User: The target is a cupin type-2 domain-containing protein from the scallop Mizuhopecten yessoensis, possibly just one domain of it. The binder is a minibinder of 87 residues. Here are the starting sequences.
Target: MSISRELKVEKWDEEVDGRLCEQSMERKLKLKGYSFTRYEFPPGMVFPDHSHNWTKKDSIVTGRFQFCMYGQTVTLEPGDMIDVPKKEVHNAAVKGSTPVVFYDATRT
Starting binder: MREEKLRELQELMIFLQDPDEFERNPRRFKRELRRRLRRIFGREAEREFEEVMSSEPKDVSLRFDENEVELTIRFGDGSIRARLRLN
What does the site look like, and how does the binder sit on it?

Advisor: The site combines a strand running from Phe36 to Phe41 with nearby loops that offer Pro42, Met45, Phe47, Pro48, His50, His52 and Trp54. It is largely greasy and aromatic, with charges at Arg38 and Glu40. The binder uses two main elements. Its first helix lays Gln10, Met13, Ile14, Leu16 and Gln17 over Tyr39 and the loops. Its first strand, from Lys58 to Phe64, pairs backbone to backbone with the target's Arg38 and Glu40, while the binder's Asp59 and Arg63 form salt bridges with those same two residues. All of this comes from modelled structures, so read every effect on binding below as a prediction, not a measurement.

User: Take the starting design as the template. Is leucine in place of Asp20, together with methionine in place of Phe64, harmful or helpful?

Advisor: Helpful, apparently: the candidate is predicted to bind better, and it becomes the template. The binder's Asp20 sits on the target's Trp54; Leu20 keeps that contact and adds Asn53. Met64 stays on Pro42, as Phe64 did. Leucine probably suits Trp54 better than a charged side chain does, but the two changes come together, so neither can claim the gain.

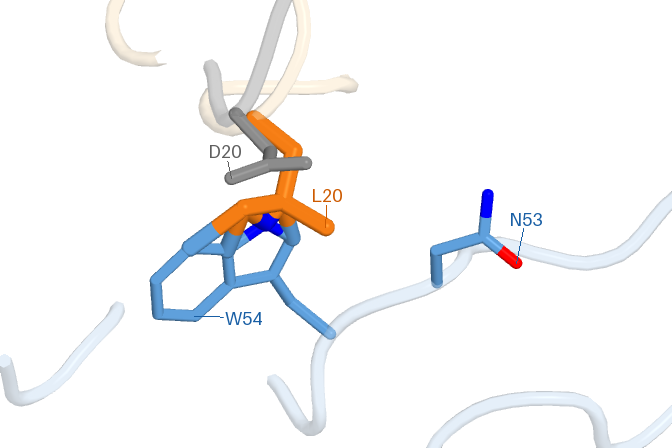
Leucine in place of Asp20, with the old side chain in gray, the new one in orange and the target's Asn53 and Trp54 in blue. The close-ups each come from a single predicted structure, whose polar contacts are dashed; the text goes by what most predictions agree on, which may be fewer bonds.

User: Choose one label for isoleucine in place of Leu9 plus phenylalanine in place of Leu62: beneficial, detrimental, or neutral.

Advisor: Detrimental, with a large predicted loss, so the template stands. Position 9 only grazes the target's Met45 before and after. Phe62 keeps the strand pairing with Glu40 and the packing on Pro42 and Met45, yet the neighbouring Gln10 lets go of Met45. Phenylalanine's extra bulk may disturb the fit, though the pair can't be separated.

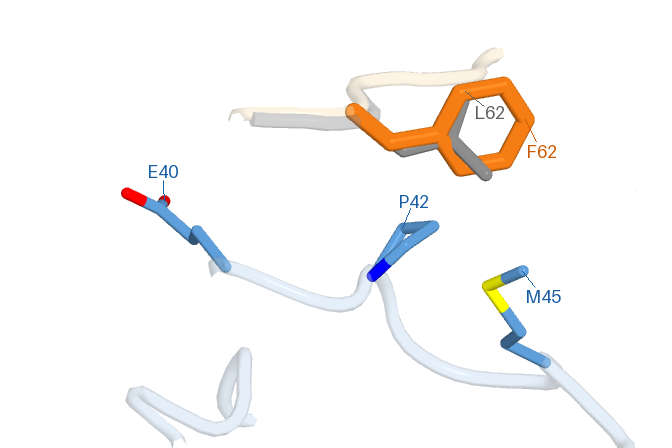
Phenylalanine in place of Leu62, with the target's Glu40, Pro42 and Met45.

User: Would tyrosine in place of Lys58 be considered an affinity-maturing change?

Advisor: No, affinity stays about flat in the prediction, and the template is kept. Residue 58 pairs with the target's Arg38 through its backbone, and Tyr58 does the same. The binder's Pro57 loses its backbone hydrogen bond to Thr37, apparently at little cost. Since the contact at 58 belongs to the backbone, the side chain may matter less here.

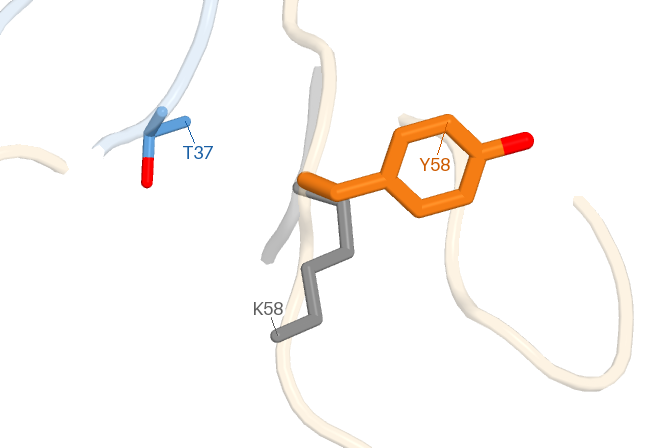
Tyrosine in place of Lys58, with the target's Thr37.

User: What's the likely effect of valine in place of Leu16 and glutamine in place of Lys58?

Advisor: Likely a loss in binding, and a large one; the template is unchanged. In the template, Leu16 hydrogen-bonds to Tyr39 through its backbone and Lys58 pairs with Arg38. The model can't place this candidate reliably on the target, so there are no new contacts to interpret. Valine is smaller than leucine and may fill its place less well, but glutamine could share the blame.

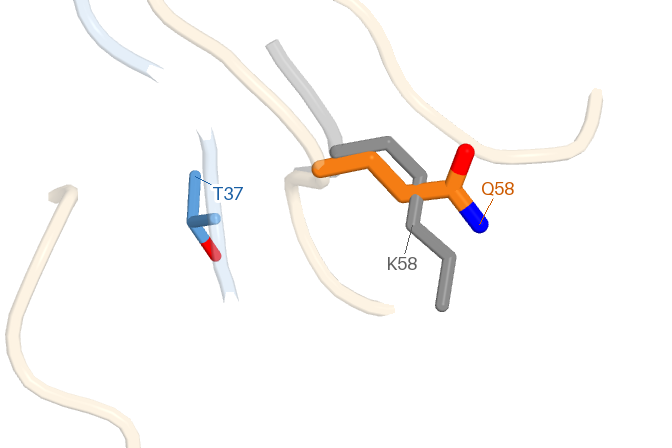
Glutamine in place of Lys58, laid onto the earlier design's pose, with the target's Thr37.

User: What's the effect on binding to the target, of alanine in place of Leu16 with isoleucine in place of Met64?

Advisor: Negative, by a wide predicted margin, so the template holds. The contacts don't show why: Ala16 keeps the backbone hydrogen bond to Tyr39 and even packs against it, while Ile64 still rests on Pro42. One possibility is that alanine, much smaller than leucine, leaves space unfilled. The isoleucine can't be cleared either.

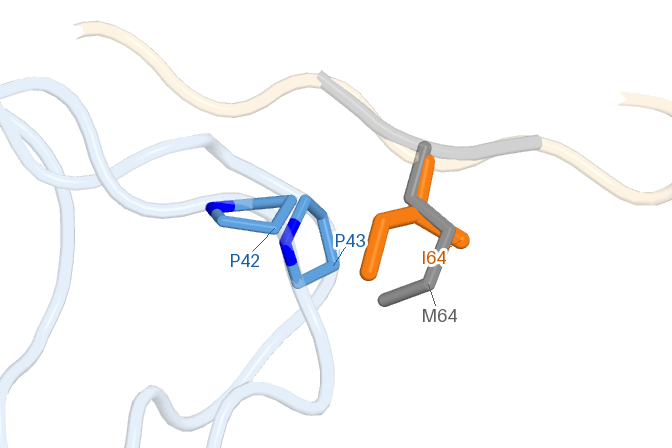
Isoleucine in place of Met64, with the target's Pro42 and Pro43.

User: Now aspartate returns in place of Leu20, and phenylalanine goes in place of Val60. Is the effect on affinity positive, negative, or null?

Advisor: Negative: predicted binding is plainly worse, and the template remains. Asp20 keeps Trp54 but gives up Asn53. Phe60 preserves the strand pairing with Arg38 and Glu40 and the packing on Tyr39, and adds Thr37, while Pro57 loses its bond to Thr37. The larger ring may fit less comfortably than valine despite the added contact.

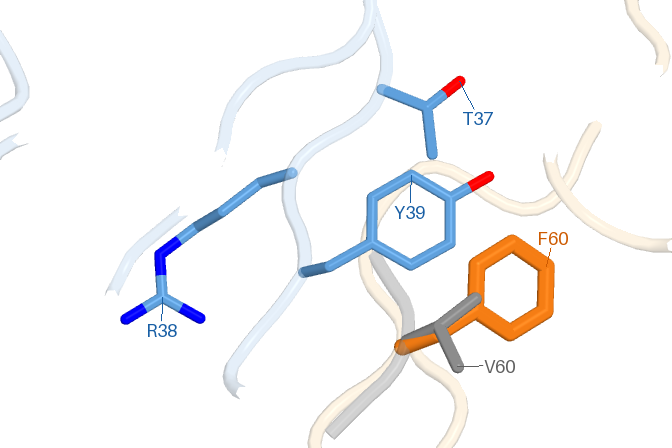
Phenylalanine in place of Val60, with the target's Thr37, Arg38 and Tyr39.

User: Is glutamate in place of Gln10, combined with arginine in place of Lys58, harmful or helpful?

Advisor: Harmful, apparently, with a plain predicted loss; the template stays. Gln10 packs on the target's Met45, Val46 and Pro48, and Glu10 loses Pro48. Arg58 keeps the backbone pairing with Arg38. Pro57's bond to Thr37 goes too, but the Tyr58 candidate lost it without much penalty. A negative charge among greasy loop residues is a plausible problem, though not an isolated one.

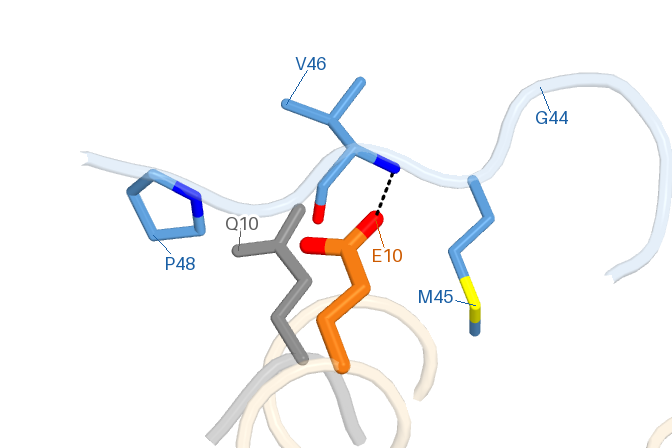
Glutamate in place of Gln10, with the target's Gly44, Met45, Val46 and Pro48.

User: Choose one label for asparagine in place of Pro57: beneficial, detrimental, or neutral.

Advisor: Detrimental, and strongly so in the prediction; the template is retained. Pro57 sits in the loop just before the pairing strand, where its backbone hydrogen-bonds to the target's Thr37. With Asn57, the model no longer gives a dependable placement. Losing that bond alone is unlikely to explain it, given Tyr58. Proline is more rigid than asparagine, so a loosened loop is one possible reason.

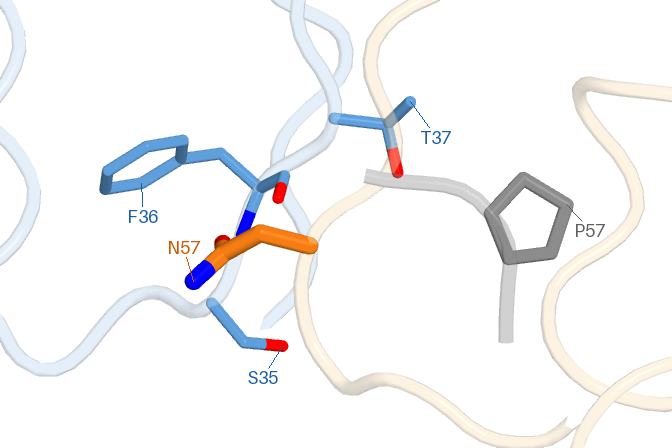
Asparagine in place of Pro57, laid onto the earlier design's pose, with the target's Ser35, Phe36 and Thr37.

User: Would glutamate in place of Ile14, along with arginine in place of Asp18, be considered an affinity-maturing change?

Advisor: No, it erodes affinity, plainly though not drastically, in the prediction. The template carries on. Ile14 packs on the target's Phe47 and His50; Glu14 keeps only Phe47. Arg18 gains a hold on Trp54, but Gln10 loses Pro48 and Gln17 loses its hydrogen bond to Lys56. A charged side chain probably suits Phe47 less than a greasy one, although the arginine is not ruled out.

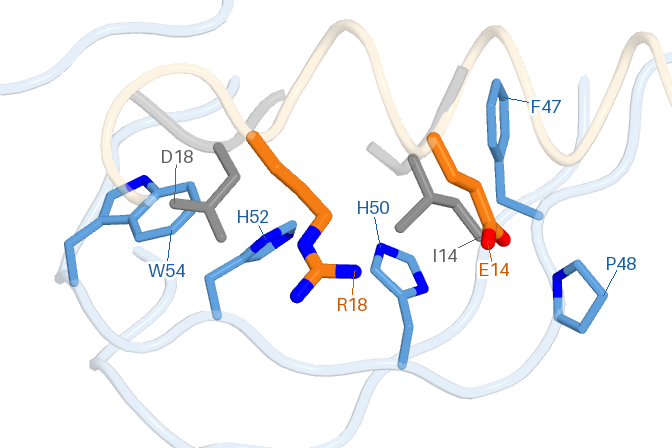
Glutamate in place of Ile14 and arginine in place of Asp18, with the target's Phe47, Pro48, His50, His52 and Trp54.

User: What's the likely effect of tryptophan in place of Leu20 and methionine in place of Val60?

Advisor: Likely a loss in binding, a large one, which leaves the template as it is. Trp20 stays on the target's Trp54 but drops Asn53. Met60 keeps the strand pairing and Tyr39 and gains Thr37, much as Phe60 did, and again Pro57 loses its bond to Thr37. Both new side chains are bulkier than the old, so poor fit is a reasonable guess at either position.

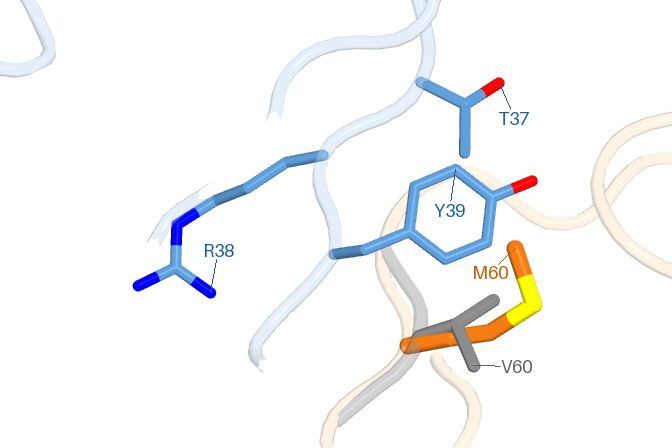
Methionine in place of Val60, with the target's Thr37, Arg38 and Tyr39.

User: What's the effect on binding to the target, of aspartate in place of Lys58 with glutamine in place of Val60?

Advisor: Negative, and heavily so by prediction; the template persists. Both residues keep their backbone pairing, and Gln60 still packs on Tyr39. Only Pro57's bond to Thr37 disappears, which is too little to account for the drop. Glutamine puts a polar group where valine is greasy, and aspartate reverses a charge; either might contribute.

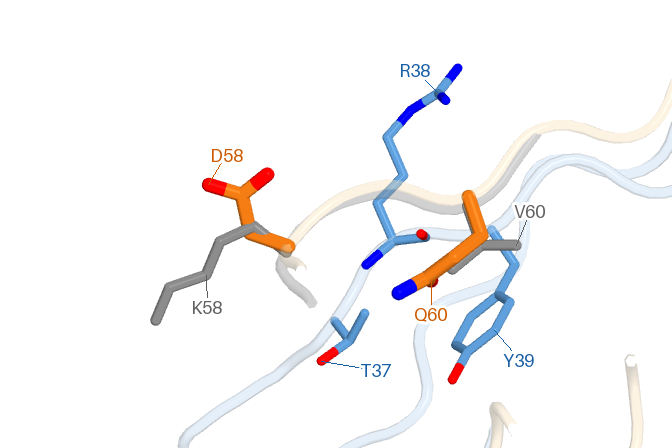
Glutamine in place of Val60 and aspartate in place of Lys58, with the target's Thr37, Arg38 and Tyr39.

User: Is the effect on affinity of tryptophan in place of Leu9 and arginine in place of Lys58 positive, negative, or null?

Advisor: Negative, with another large predicted loss, so the template stays put. Trp9 merely grazes Met45, as Leu9 does, and Arg58 keeps its pairing with Arg38. Leu16 gains packing on Tyr39, while Gln10 loses Met45. Tryptophan's size may upset the helix's seating, but the contacts don't settle it.

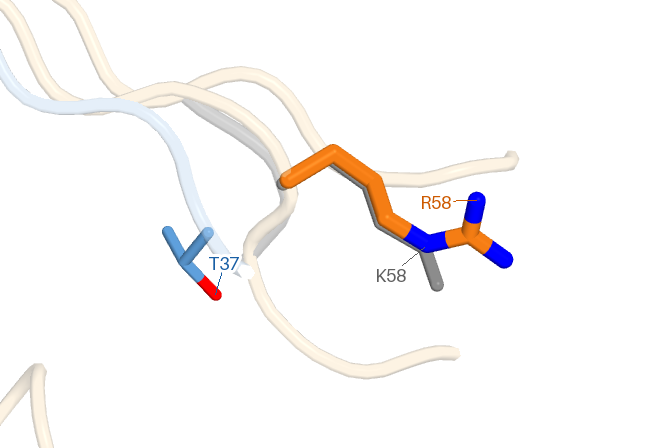
Arginine in place of Lys58, with the target's Thr37.

User: What about aspartate in place of Leu20 on its own: harmful or helpful?

Advisor: Neither, apparently: predicted binding is about the same, and the template keeps Leu20. Asp20 loses Asn53 but holds Trp54, while Met13 and Leu16 pick up packing on Tyr39, which may offset the loss. This suggests that the first gain didn't rest mainly on Leu20, and that Phe60 was the likelier culprit when it came with Asp20.

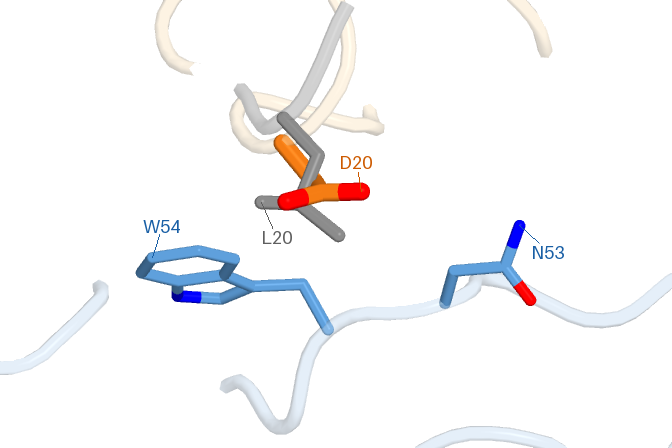
Aspartate in place of Leu20, with the target's Asn53 and Trp54.

User: Choose one label for isoleucine in place of Ser61: beneficial, detrimental, or neutral.

Advisor: Beneficial: predicted binding is plainly better, and the template now carries Ile61. Ser61, in the middle of the pairing strand, hardly meets the target's Glu40, whereas Ile61 packs against it. Leu16 also gains packing on Tyr39. The larger side chain probably covers more of the target, and as the only change here it earns the credit.

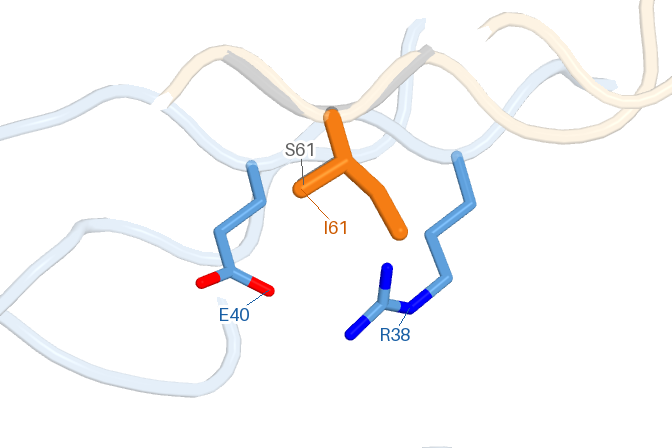
Isoleucine in place of Ser61, with the target's Arg38 and Glu40.

User: Would tyrosine in place of Leu20 plus arginine in place of Leu62 be considered an affinity-maturing change?

Advisor: No, it erodes affinity severely in the prediction, and the template with Ile61 remains. There, Leu20 packs on Trp54, and Leu62 pairs with Glu40 and packs on Pro42 and Met45. The candidate has no trustworthy modelled placement, so its own contacts can't be read. Arginine's charge is a poor match for the greasy Pro42 and Met45, which may be the reason, but tyrosine changes as well.

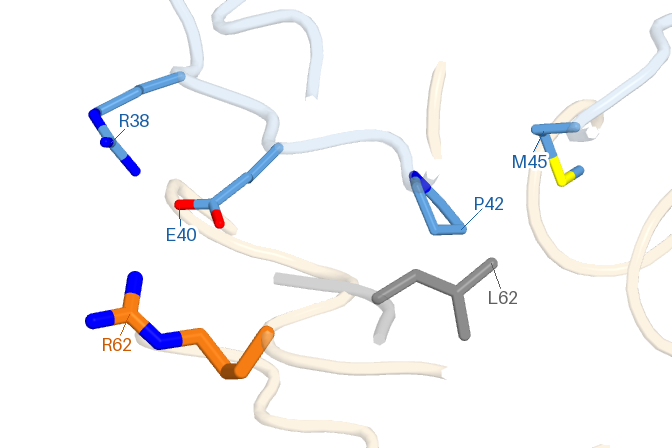
Arginine in place of Leu62, laid onto the earlier design's pose, with the target's Arg38, Glu40, Pro42 and Met45.

User: What's the likely effect of glutamate in place of Pro19 and tyrosine in place of Phe29?

Advisor: Likely a gain in binding, a plain one, and both changes enter the template. Pro19 packs on the target's Thr106; Glu19 instead hydrogen-bonds to Thr37, although it lies near the like-charged Asp104. Nearby, Asp18 gains a hydrogen bond to His52 and Leu20 reaches Thr106. Residue 29 has no steady contact either way. The new polar contacts may outweigh the charge clash, but tyrosine's share is unknown.

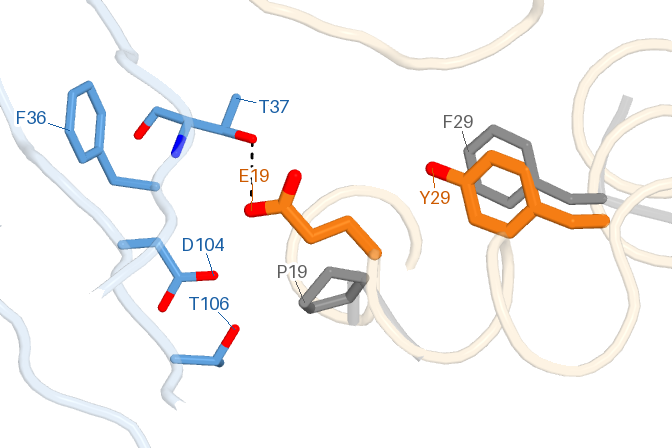
Glutamate in place of Pro19 and tyrosine in place of Phe29, with the target's Phe36, Thr37, Asp104 and Thr106.

User: Which design finishes as the best, and what does it carry?

Advisor: The last template does. It has Glu19, Leu20, Tyr29, Ile61 and Met64, and is predicted to bind far better than the starting design.
Final binder: MREEKLRELQELMIFLQDELEFERNPRRYKRELRRRLRRIFGREAEREFEEVMSSEPKDVILRMDENEVELTIRFGDGSIRARLRLN

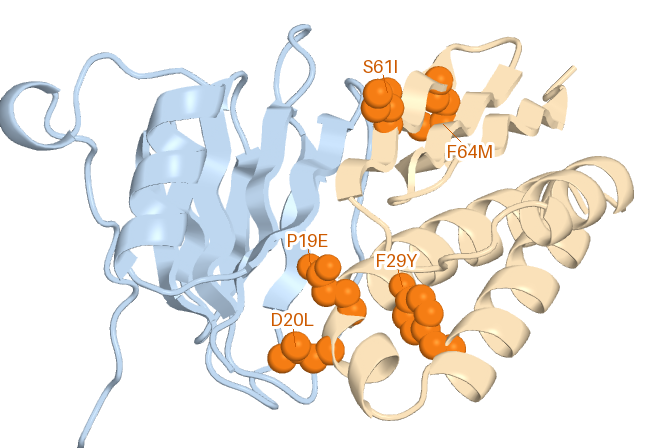
The whole final complex, with the target in pale blue, the binder in pale orange and the side chains that differ from the start as orange spheres.

User: So what does this target want from a binder?

Advisor: The predictions favor a strand that pairs with the target's Arg38 and Glu40, flanked by a helix over Tyr39 and the greasy loops. On the strand, keep valine at 60 and leucine at 62: every replacement tried there came in a losing pair. Isoleucine at 61 is the clearest gain. Asp59 and Arg63 supply charges that match Arg38 and Glu40. Methionine at 64 is favored, though never tested alone, and proline at 57 looks important.

On the helix, the predictions favor leucine at 9 and 16, uncharged glutamine at 10 and greasy isoleucine at 14, again with the doubt that paired changes leave. Position 20 tolerates leucine or aspartate, while tryptophan and tyrosine appeared only in losing pairs. Glutamate at 19 looks promising beside Thr37, despite Asp104. Position 58 accepts tyrosine; its other replacements all came with a second change, so they remain unresolved.

What to avoid, on these predictions, is extra bulk or polarity at 60, charge against the greasy loops, and the assumption that a new contact means tighter binding: Phe60 and Met60 both gained one in candidates that did worse.